The starting design was a nanobody set against a regulatory protein from Candidatus Accumulibacter.

Target sequence: MTASERKRAQRTRDRRAAIEAIGDEQNAPLHALLALLRRAETSEPAKRSAERAWAEIGRRYGFVTITK

Starting nanobody, numbered sequentially rather than by an antibody scheme: QVQLVESGGGSVQAGGSLRLSCAASGSTSSIAIMGWFRQAPGKEREGVAALAVGIGSTYYANSVKGRFTVSLDNAKNTVYLQMNSLKPEDTALYYCAAIALGGGGSSSGEPIEYWGQGTQVTVSA

Predicted starting complex, target first:
């Protein structure tokens, strides 16, 4: 795949993961929670989902480094 | 890739104030969280403050609540740590960190951590 195709594929995966995590943030993988944080400026519902994602990150990790 | 450069460290007397800056450059649109950590001699690194880039929500360690404020200037991709009412116990090397969506060699979009070089803060009694 070209670099352009890889970027497009990544954006698609991030958007899908974020959508699937809406309303189910406590079960969502970290990358989906981070994607929700990045979408918060798009609407009030998106902001509310991002706030739940922030709370879930804090509950799981506190301030711990997010690594594999 | 993201690069983080801290500045603003220095020496002050107890009760004084300092403002740290962390300028992010490179692929900054993928950054979701920016934060500050510190490490004092002989101690483990600890989290100080963090900020969610998109919503502006913050977190503070209990030891700094009410004294430190983290903020973001989106136009400059710069996060600040305003440190007021400094105590000798705040003496440490302060690191900026960023957590970004999907790194280069990372599969499945795993997050990537970026760290700055650190800036020294010394508070004398």
């Amino acid at each position: 795949m070209t670099a352009s195709e890889r970027k497009r594929a990544q954006r698609t995966r991030d958007r899908r993961a974020a959508i699937e995590a809406i309303g189910d943030e406590q079960n969502a993988p970290l990358h989906a929670l981070l994607a929700l944080l990045r979408r918060a400026e798009t609407s009030e519902p998106a902001k509310r989902s991002a706030e739940r994602a922030w709370a879930e990150i804090g509950r799981r990790y506190g301030f711990v480094t997010i690594t594999k | 890739q993201v690069q983080l450069v801290e500045s603003g460290g220095g020496s002050v007397q107890a009760g004084g104030s300092l403002r740290l800056s962390c300028a992010a450059s490179g692929s900054t649109s993928s950054i979701a969280i920016m934060g500050w950590f510190r490490q004092a001699p002989g101690k483990e690194r600890e989290g100080v403050a963090a900020l969610a880039v998109g919503i502006g929500s913050t977190y503070y360690a209990n030891s700094v609540k009410g004294r430190f404020t983290v903020s973001l200037d989106n136009a400059k991709n710069t996060v600040y740590l305003q440190m007021n009412s400094l105590k000798p116990e705040d003496t440490a090397l302060y690191y900026c960190a960023a957590i970004a969506l999907g790194g280069g060699g990372s599969s499945s979009g795993e997050p990537i951590e970026y760290w700055g070089q650190g800036t020294q803060v010394t508070v004398s009694a």

All structures and binding effects described here were predicted by computation, not measured. The nanobody lay across a largely helical surface. Its CDR1 met target Leu34, Leu37, Arg38 and Trp54, while CDR2 covered a patch around target Trp54 and Phe63. CDR3 rested on target Leu30, Leu34 and Arg38 and reached the tail at Ile66 and Thr67. Each mutant was compared with the parent sequence, meaning the best design up to that point. All replacements were in the nanobody.

## Mutant 1

The replacements were alanine 32 to valine, leucine 101 to threonine and glycine 105 to arginine. Ala32 and Leu101 both lay against target Leu34 and Arg38, with Leu101 also reaching Ala35; Gly105 had no stable partner. The calculation favored this mutant, which became the parent sequence. Val32 added contact with target Leu37, Thr101 hydrogen-bonded to target Arg38, and Arg105 stayed free. Fuller nonpolar packing or the new bond may have helped.

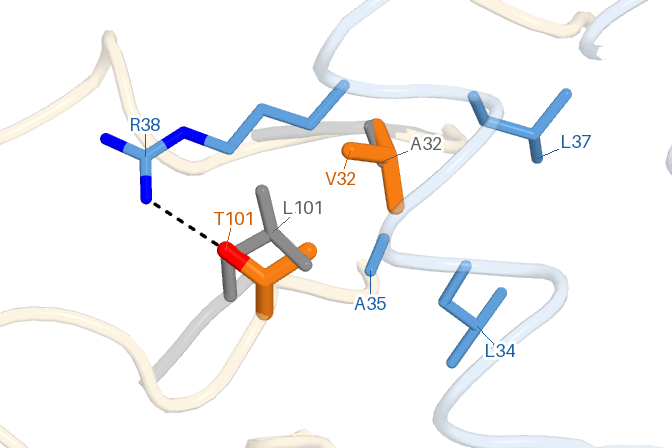
Alanine 32 to valine and leucine 101 to threonine near target Leu34, Leu37 and Arg38, with old side chains gray, new ones orange and target residues blue. The close-ups each come from a single predicted structure, whose polar contacts are dashed; the text follows the consensus of the predictions, so the two can differ.

## Mutant 2

This mutant combined isoleucine 55 to valine, serine 108 to leucine and glycine 109 to leucine. Ile55 sat against target Ala50, Glu51 and Trp54, Ser108 was unengaged, and Gly109 grazed target His31. The result was inferior by the score. The shorter Val55 kept only target Glu51, a loss that the leucines, now on target Arg13 and His31, apparently did not offset.

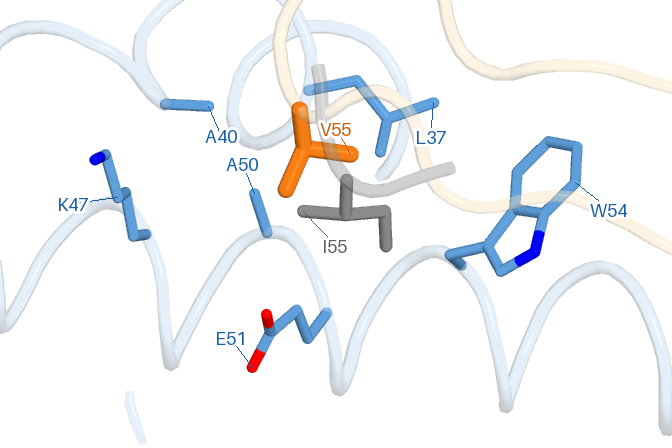
Isoleucine 55 to valine beside target Ala50, Glu51 and Trp54.

## Mutant 3

Serine 29 to threonine came with isoleucine 55 to threonine and tyrosine 59 to proline. Ser29 brushed target Arg38, and Ile55 met target Ala50, Glu51 and Trp54. Tyr59 touched target Trp54, Gly58 and Phe63 and bonded to the Trp54 backbone. The calculation strongly disfavored the mutant and gave no reliable placement. Proline may have distorted the CDR2 strand, while Thr55 reduced its nonpolar surface.

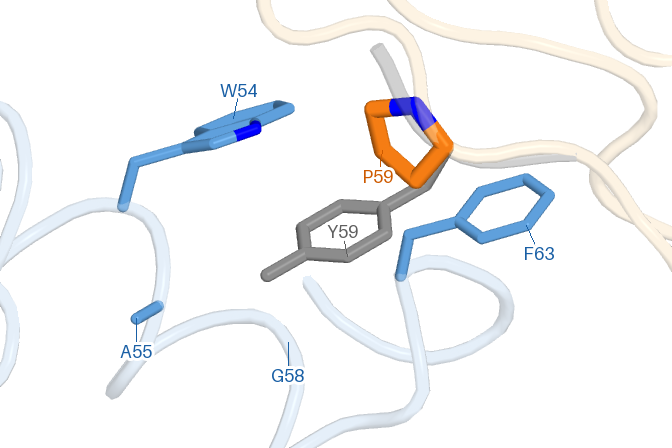
Tyrosine 59 to proline, overlaid on the parent pose near target Trp54 and Phe63.

## Mutant 4

The changes were glycine 54 to asparagine, isoleucine 99 to leucine and glycine 109 to leucine. The glycines only skimmed the target, at Ala40 and Glu41 and at His31 respectively, while Ile99 lay on target Ile66 and Thr67. Expected affinity was essentially unchanged, and the parent sequence stayed. In a shifted pose, Asn54 remained peripheral, Leu99 moved to target Leu34, and Leu109 met target Arg13 and His31. Gains and losses seemed to cancel.

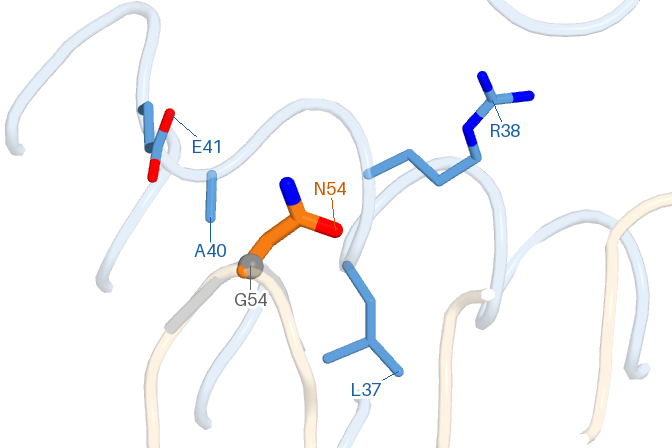
Glycine 54 to asparagine, superimposed near target Leu37, Arg38, Ala40 and Glu41.

## Mutant 5

The sole replacement was alanine 52 to serine, at a CDR2 position resting on target Trp54. It was expected to reduce affinity. Ser52 still touched that ring, but Val32 lost target Leu37 and Ile99 lost target Thr67. A hydroxyl was probably costly to bury in such nonpolar surroundings.

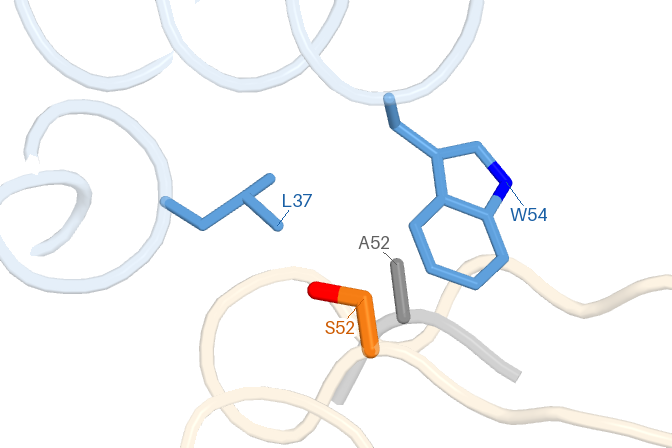
Alanine 52 to serine beside target Leu37 and Trp54.

## Mutant 6

This mutant carried serine 57 to phenylalanine, tyrosine 59 to valine and serine 108 to asparagine. Ser57 touched only target Trp54, Tyr59 spanned target Trp54, Gly58 and Phe63, and Ser108 had no lasting contact. Superior by the score, it became the parent sequence.

The pose shifted, and Phe57 settled against target Leu37, Ala50, Glu51 and Trp54, largely taking over from Ile55. Val59 kept target Trp54 and Phe63 without the tyrosine's hydrogen bond, Asn108 stayed free, and framework Phe37 gained target Tyr61. An aromatic ring filling the space between helices was a plausible cause, although it was not tested alone.

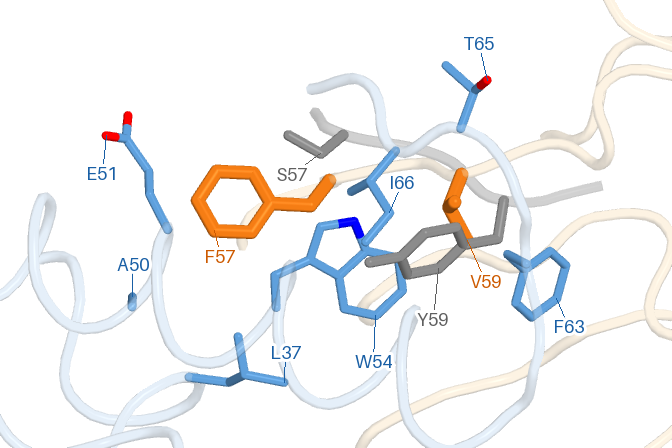
Serine 57 to phenylalanine and tyrosine 59 to valine among target Leu37, Glu51, Trp54 and Phe63.

## Mutant 7

Phenylalanine 57 to lysine was joined by threonine 58 to tryptophan and valine 59 to tyrosine. Phe57 occupied the patch between target Leu37 and Trp54, Thr58 bonded to Trp54 through its backbone, and Val59 touched target Trp54 and Phe63. A large drop in affinity was predicted. Lys57 lost target Leu37 and Ala50, and Trp58 lost the backbone bond. Tyr59 regained its earlier hydrogen bond, so the other two replacements were likelier causes.

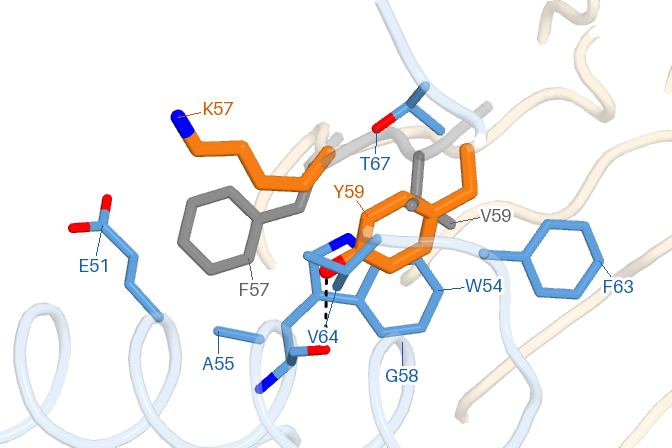
Phenylalanine 57 to lysine and valine 59 to tyrosine near target Glu51, Trp54 and Phe63.

## Mutant 8

The replacements were alanine 52 to tyrosine, isoleucine 99 to threonine and glutamate 113 to proline. Ala52 faced target Trp54, Ile99 lay on target Leu34 and Tyr61, and Glu113 hydrogen-bonded to that tyrosine. The mutant was far inferior by the score, with no dependable pose. Tyr52 may have been too bulky, and the other changes removed groups suited to target Tyr61.

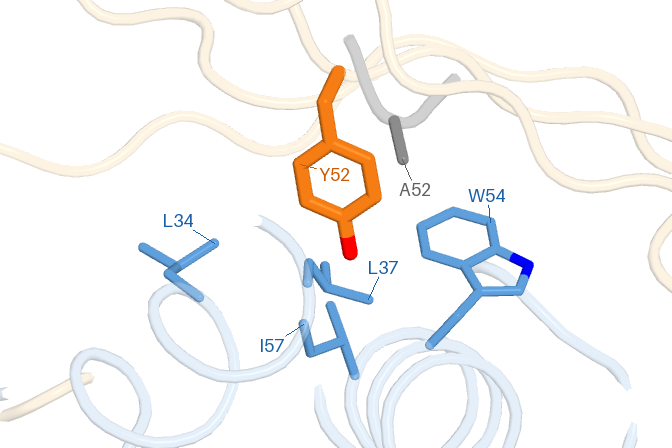
Alanine 52 to tyrosine among target Leu34, Leu37, Trp54 and Ile57.

## Mutant 9

Serine 29 to tyrosine accompanied isoleucine 55 to leucine and glycine 109 to leucine. The Ser29 backbone bonded to target Arg38, Ile55 touched target Ala40, and Gly109 grazed target Gln10 and His31. The calculation showed no real preference, so the parent sequence remained. Tyr29 kept the bond, Leu55 added target Leu37 and Glu41, and Leu109 met target Arg13 and His31. Extra contact at these edges apparently counted for little.

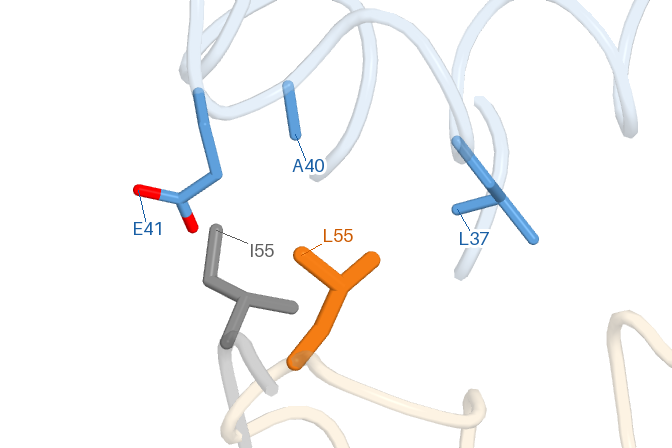
Isoleucine 55 to leucine near target Leu37, Ala40 and Glu41.

## Mutant 10

The changes were valine 32 to alanine, valine 59 to phenylalanine and glycine 109 to glutamine. Val32 contacted target Leu34, Leu37 and Arg38, Val59 contacted target Trp54 and Phe63, and Gly109 skimmed target Gln10 and His31. The mutant was about level by the score and was not kept. As the pose moved, Ala32 retained only target Leu34 and Gln109 was unengaged. Phe59 added target Val64 and Ile55 picked up target Leu37 and Arg38, perhaps compensating.

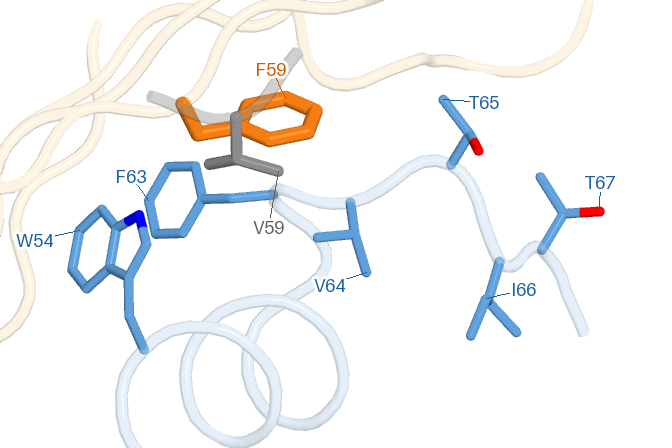
Valine 59 to phenylalanine beside target Trp54, Phe63 and Val64.

## Mutant 11

This mutant combined valine 32 to asparagine, threonine 58 to arginine and isoleucine 99 to leucine. Val32 lay on target Leu34, Leu37 and Arg38, the Thr58 backbone bonded to target Trp54, and Ile99 bridged target Leu34 and Tyr61. The calculation disfavored it. The pose shifted, with Arg58 keeping the bond and Leu99 trading target Leu34 for Phe63. Asn32 touched only target Leu34, as alanine had, so its polarity may have mattered more than the lost contacts.

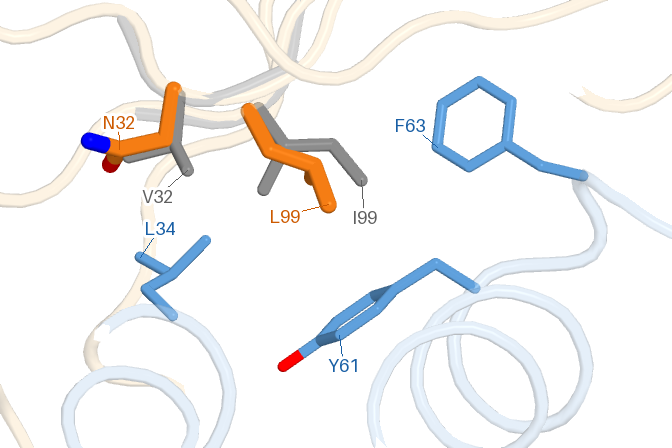
Valine 32 to asparagine and isoleucine 99 to leucine, superimposed near target Leu34, Tyr61 and Phe63.

## Mutant 12

Serine 29 to glutamine altered a CDR1 residue whose backbone bonded to target Arg38. No appreciable change in affinity was expected, and the parent sequence stood. Gln29 made the same bond, consistent with an interaction that needed no particular side chain.

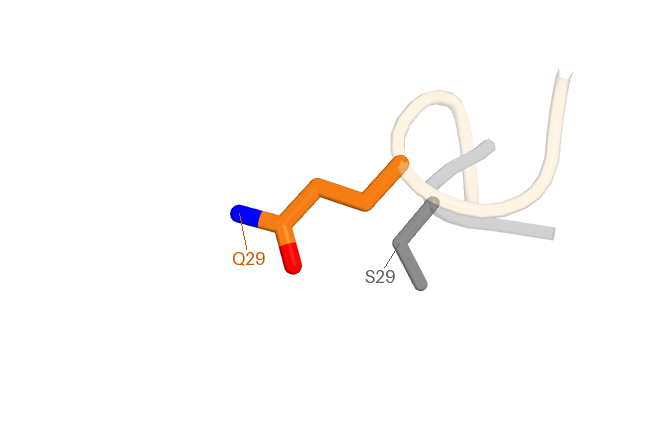
Serine 29 to glutamine, with no target residue near enough to draw.

## Mutant 13

Glycine 103 to aspartate changed a CDR3 position that brushed target Gln10. It was expected to enhance affinity and became the parent sequence. Asp103 only grazed target Arg6 and Lys7, while the Gly109 backbone gained a bond to target Gln10 and Arg105 came close to the like-charged target Arg6. The negative charge may have complemented this basic helix from a distance, or the loss of glycine may have steadied the loop.

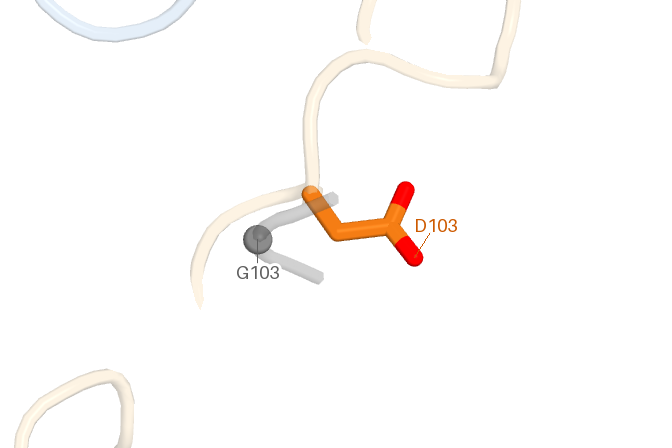
Glycine 103 to aspartate, with no target residue within drawing range.

## Mutant 14

The replacements were leucine 51 to proline, glycine 102 to isoleucine and glycine 104 to leucine. All three positions made only glancing contact: Leu51 with target Trp54, Gly102 with target Gln10, and Gly104 with target Arg6, Gln10 and Arg13. The mutant was heavily disfavored by the calculation and could not be placed reliably. Proline may have disrupted the strand leading into CDR2, or the larger side chains may have crowded CDR3.

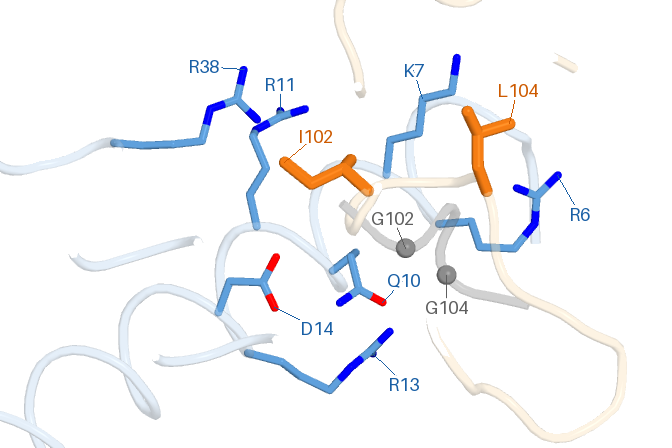
Glycine 102 to isoleucine and glycine 104 to leucine, overlaid on the parent pose near target Arg6, Gln10 and Arg13.

## Mutant 15

Valine 32 to threonine came with leucine 51 to histidine and glycine 102 to threonine. Val32 sat on target Leu34, Leu37 and Arg38, whereas Leu51 and Gly102 skimmed target Trp54 and Gln10 respectively. Affinity was expected to fall sharply. Thr32 kept only target Leu34, His51 still grazed target Trp54, Thr102 was unengaged, and Gly109 lost its bond to target Gln10. These losses did not fully explain the drop; His51 may have disturbed the nanobody's own packing.

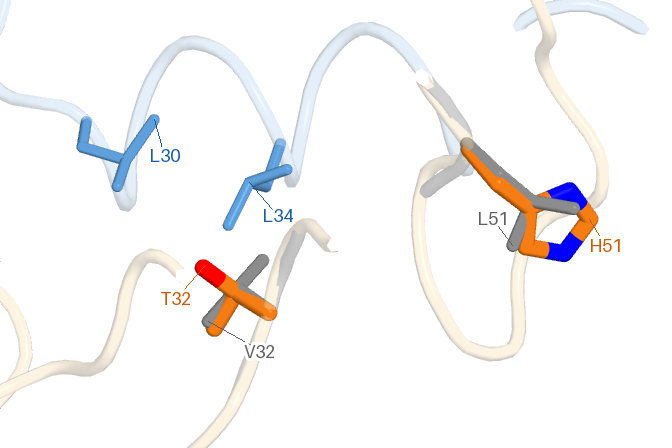
Valine 32 to threonine and leucine 51 to histidine, superimposed near target Leu30 and Leu34.

## Mutant 16

This mutant carried phenylalanine 57 to leucine, glycine 102 to phenylalanine and asparagine 108 to aspartate. Phe57 contacted target Leu37, Ala50, Glu51 and Trp54, while Gly102 and Asn108 brushed target Gln10 and His31 respectively. It proved inferior by the score. Phe102 rested on target Gln10 and Asp108 grazed it. Leu57, like lysine earlier, lost target Leu37 and Ala50, suggesting that the patch needed the broad ring.

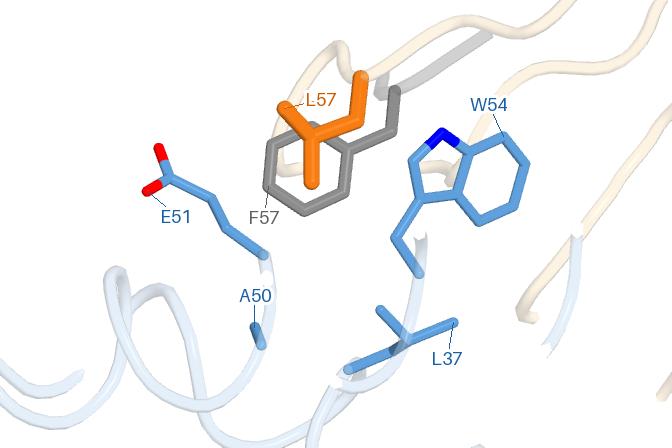
Phenylalanine 57 to leucine among target Leu37, Ala50, Glu51 and Trp54.

## Mutant 17

The changes were isoleucine 33 to asparagine, isoleucine 99 to proline and arginine 105 to leucine. Ile33 nestled among target Leu34, Leu37, Trp54 and Ile57, Ile99 met target Leu34 and Tyr61, and Arg105 lay against target Arg6. The calculation strongly disfavored the mutant and found no convincing pose. An amide in the nonpolar center or a proline at the base of CDR3 could each have been responsible.

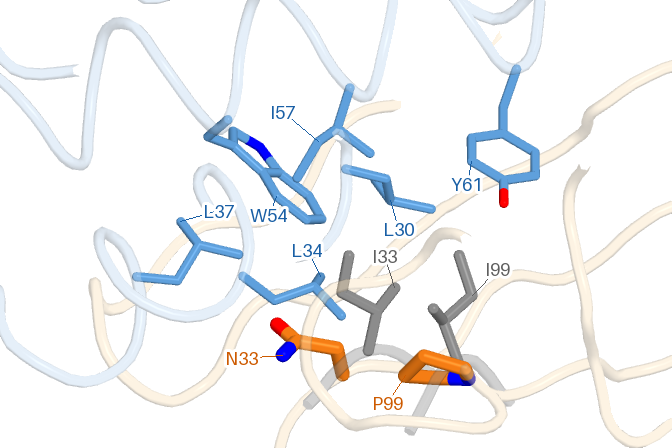
Isoleucine 33 to asparagine and isoleucine 99 to proline, overlaid on the parent pose near target Leu34, Leu37, Trp54 and Tyr61.

## Mutant 18

Serine 30 to arginine replaced a CDR1 residue in slight contact with target Arg38. Expected affinity hardly moved, and the parent sequence was retained. Arg30 stayed equally marginal, probably exposed enough to avoid repulsion.

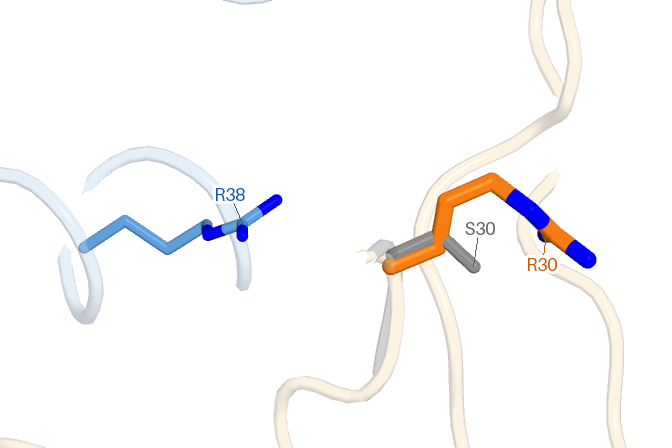
Serine 30 to arginine near target Arg38.

## The final design and the target's preferences

The best design was mutant 13, which also carried the replacements of mutants 1 and 6. It was far superior to the start by the score, although its interface was predicted with only moderate confidence.

Final sequence: QVQLVESGGGSVQAGGSLRLSCAASGSTSSIVIMGWFRQAPGKEREGVAALAVGIGFTVYANSVKGRFTVSLDNAKNTVYLQMNSLKPEDTALYYCAAIATGDGRSSNGEPIEYWGQGTQVTVSA

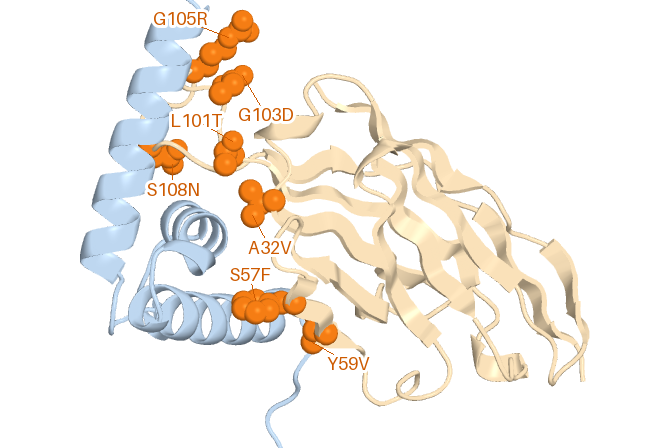
The final complex, with the target pale blue, the nanobody pale orange and side chains that differ from the start as orange spheres.

The predictions favored nonpolar cover for target Leu34, Leu37, Trp54, Tyr61 and Phe63. On the nanobody, this meant a small nonpolar residue at 32, aliphatic side chains at 33 and 99, alanine at 52, phenylalanine at 57 and a hydrophobic residue at 59. Around that center, Glu113 hydrogen-bonded to target Tyr61, the backbone at 29, 58 and 109 bonded to target Arg38, Trp54 and Gln10 respectively, and aspartate was favored at 103 near the basic first helix. Positions 29, 30 and 109 tolerated larger side chains without evident gain.

The predictions argued against polar residues at 32, 33 and 52, loss of the ring at 57, replacement of Leu51 or Gly102, and proline at the positions tried. Only the preferences at 52 and 103 were isolated by single replacements; the others were inferred from mutants that changed several positions together.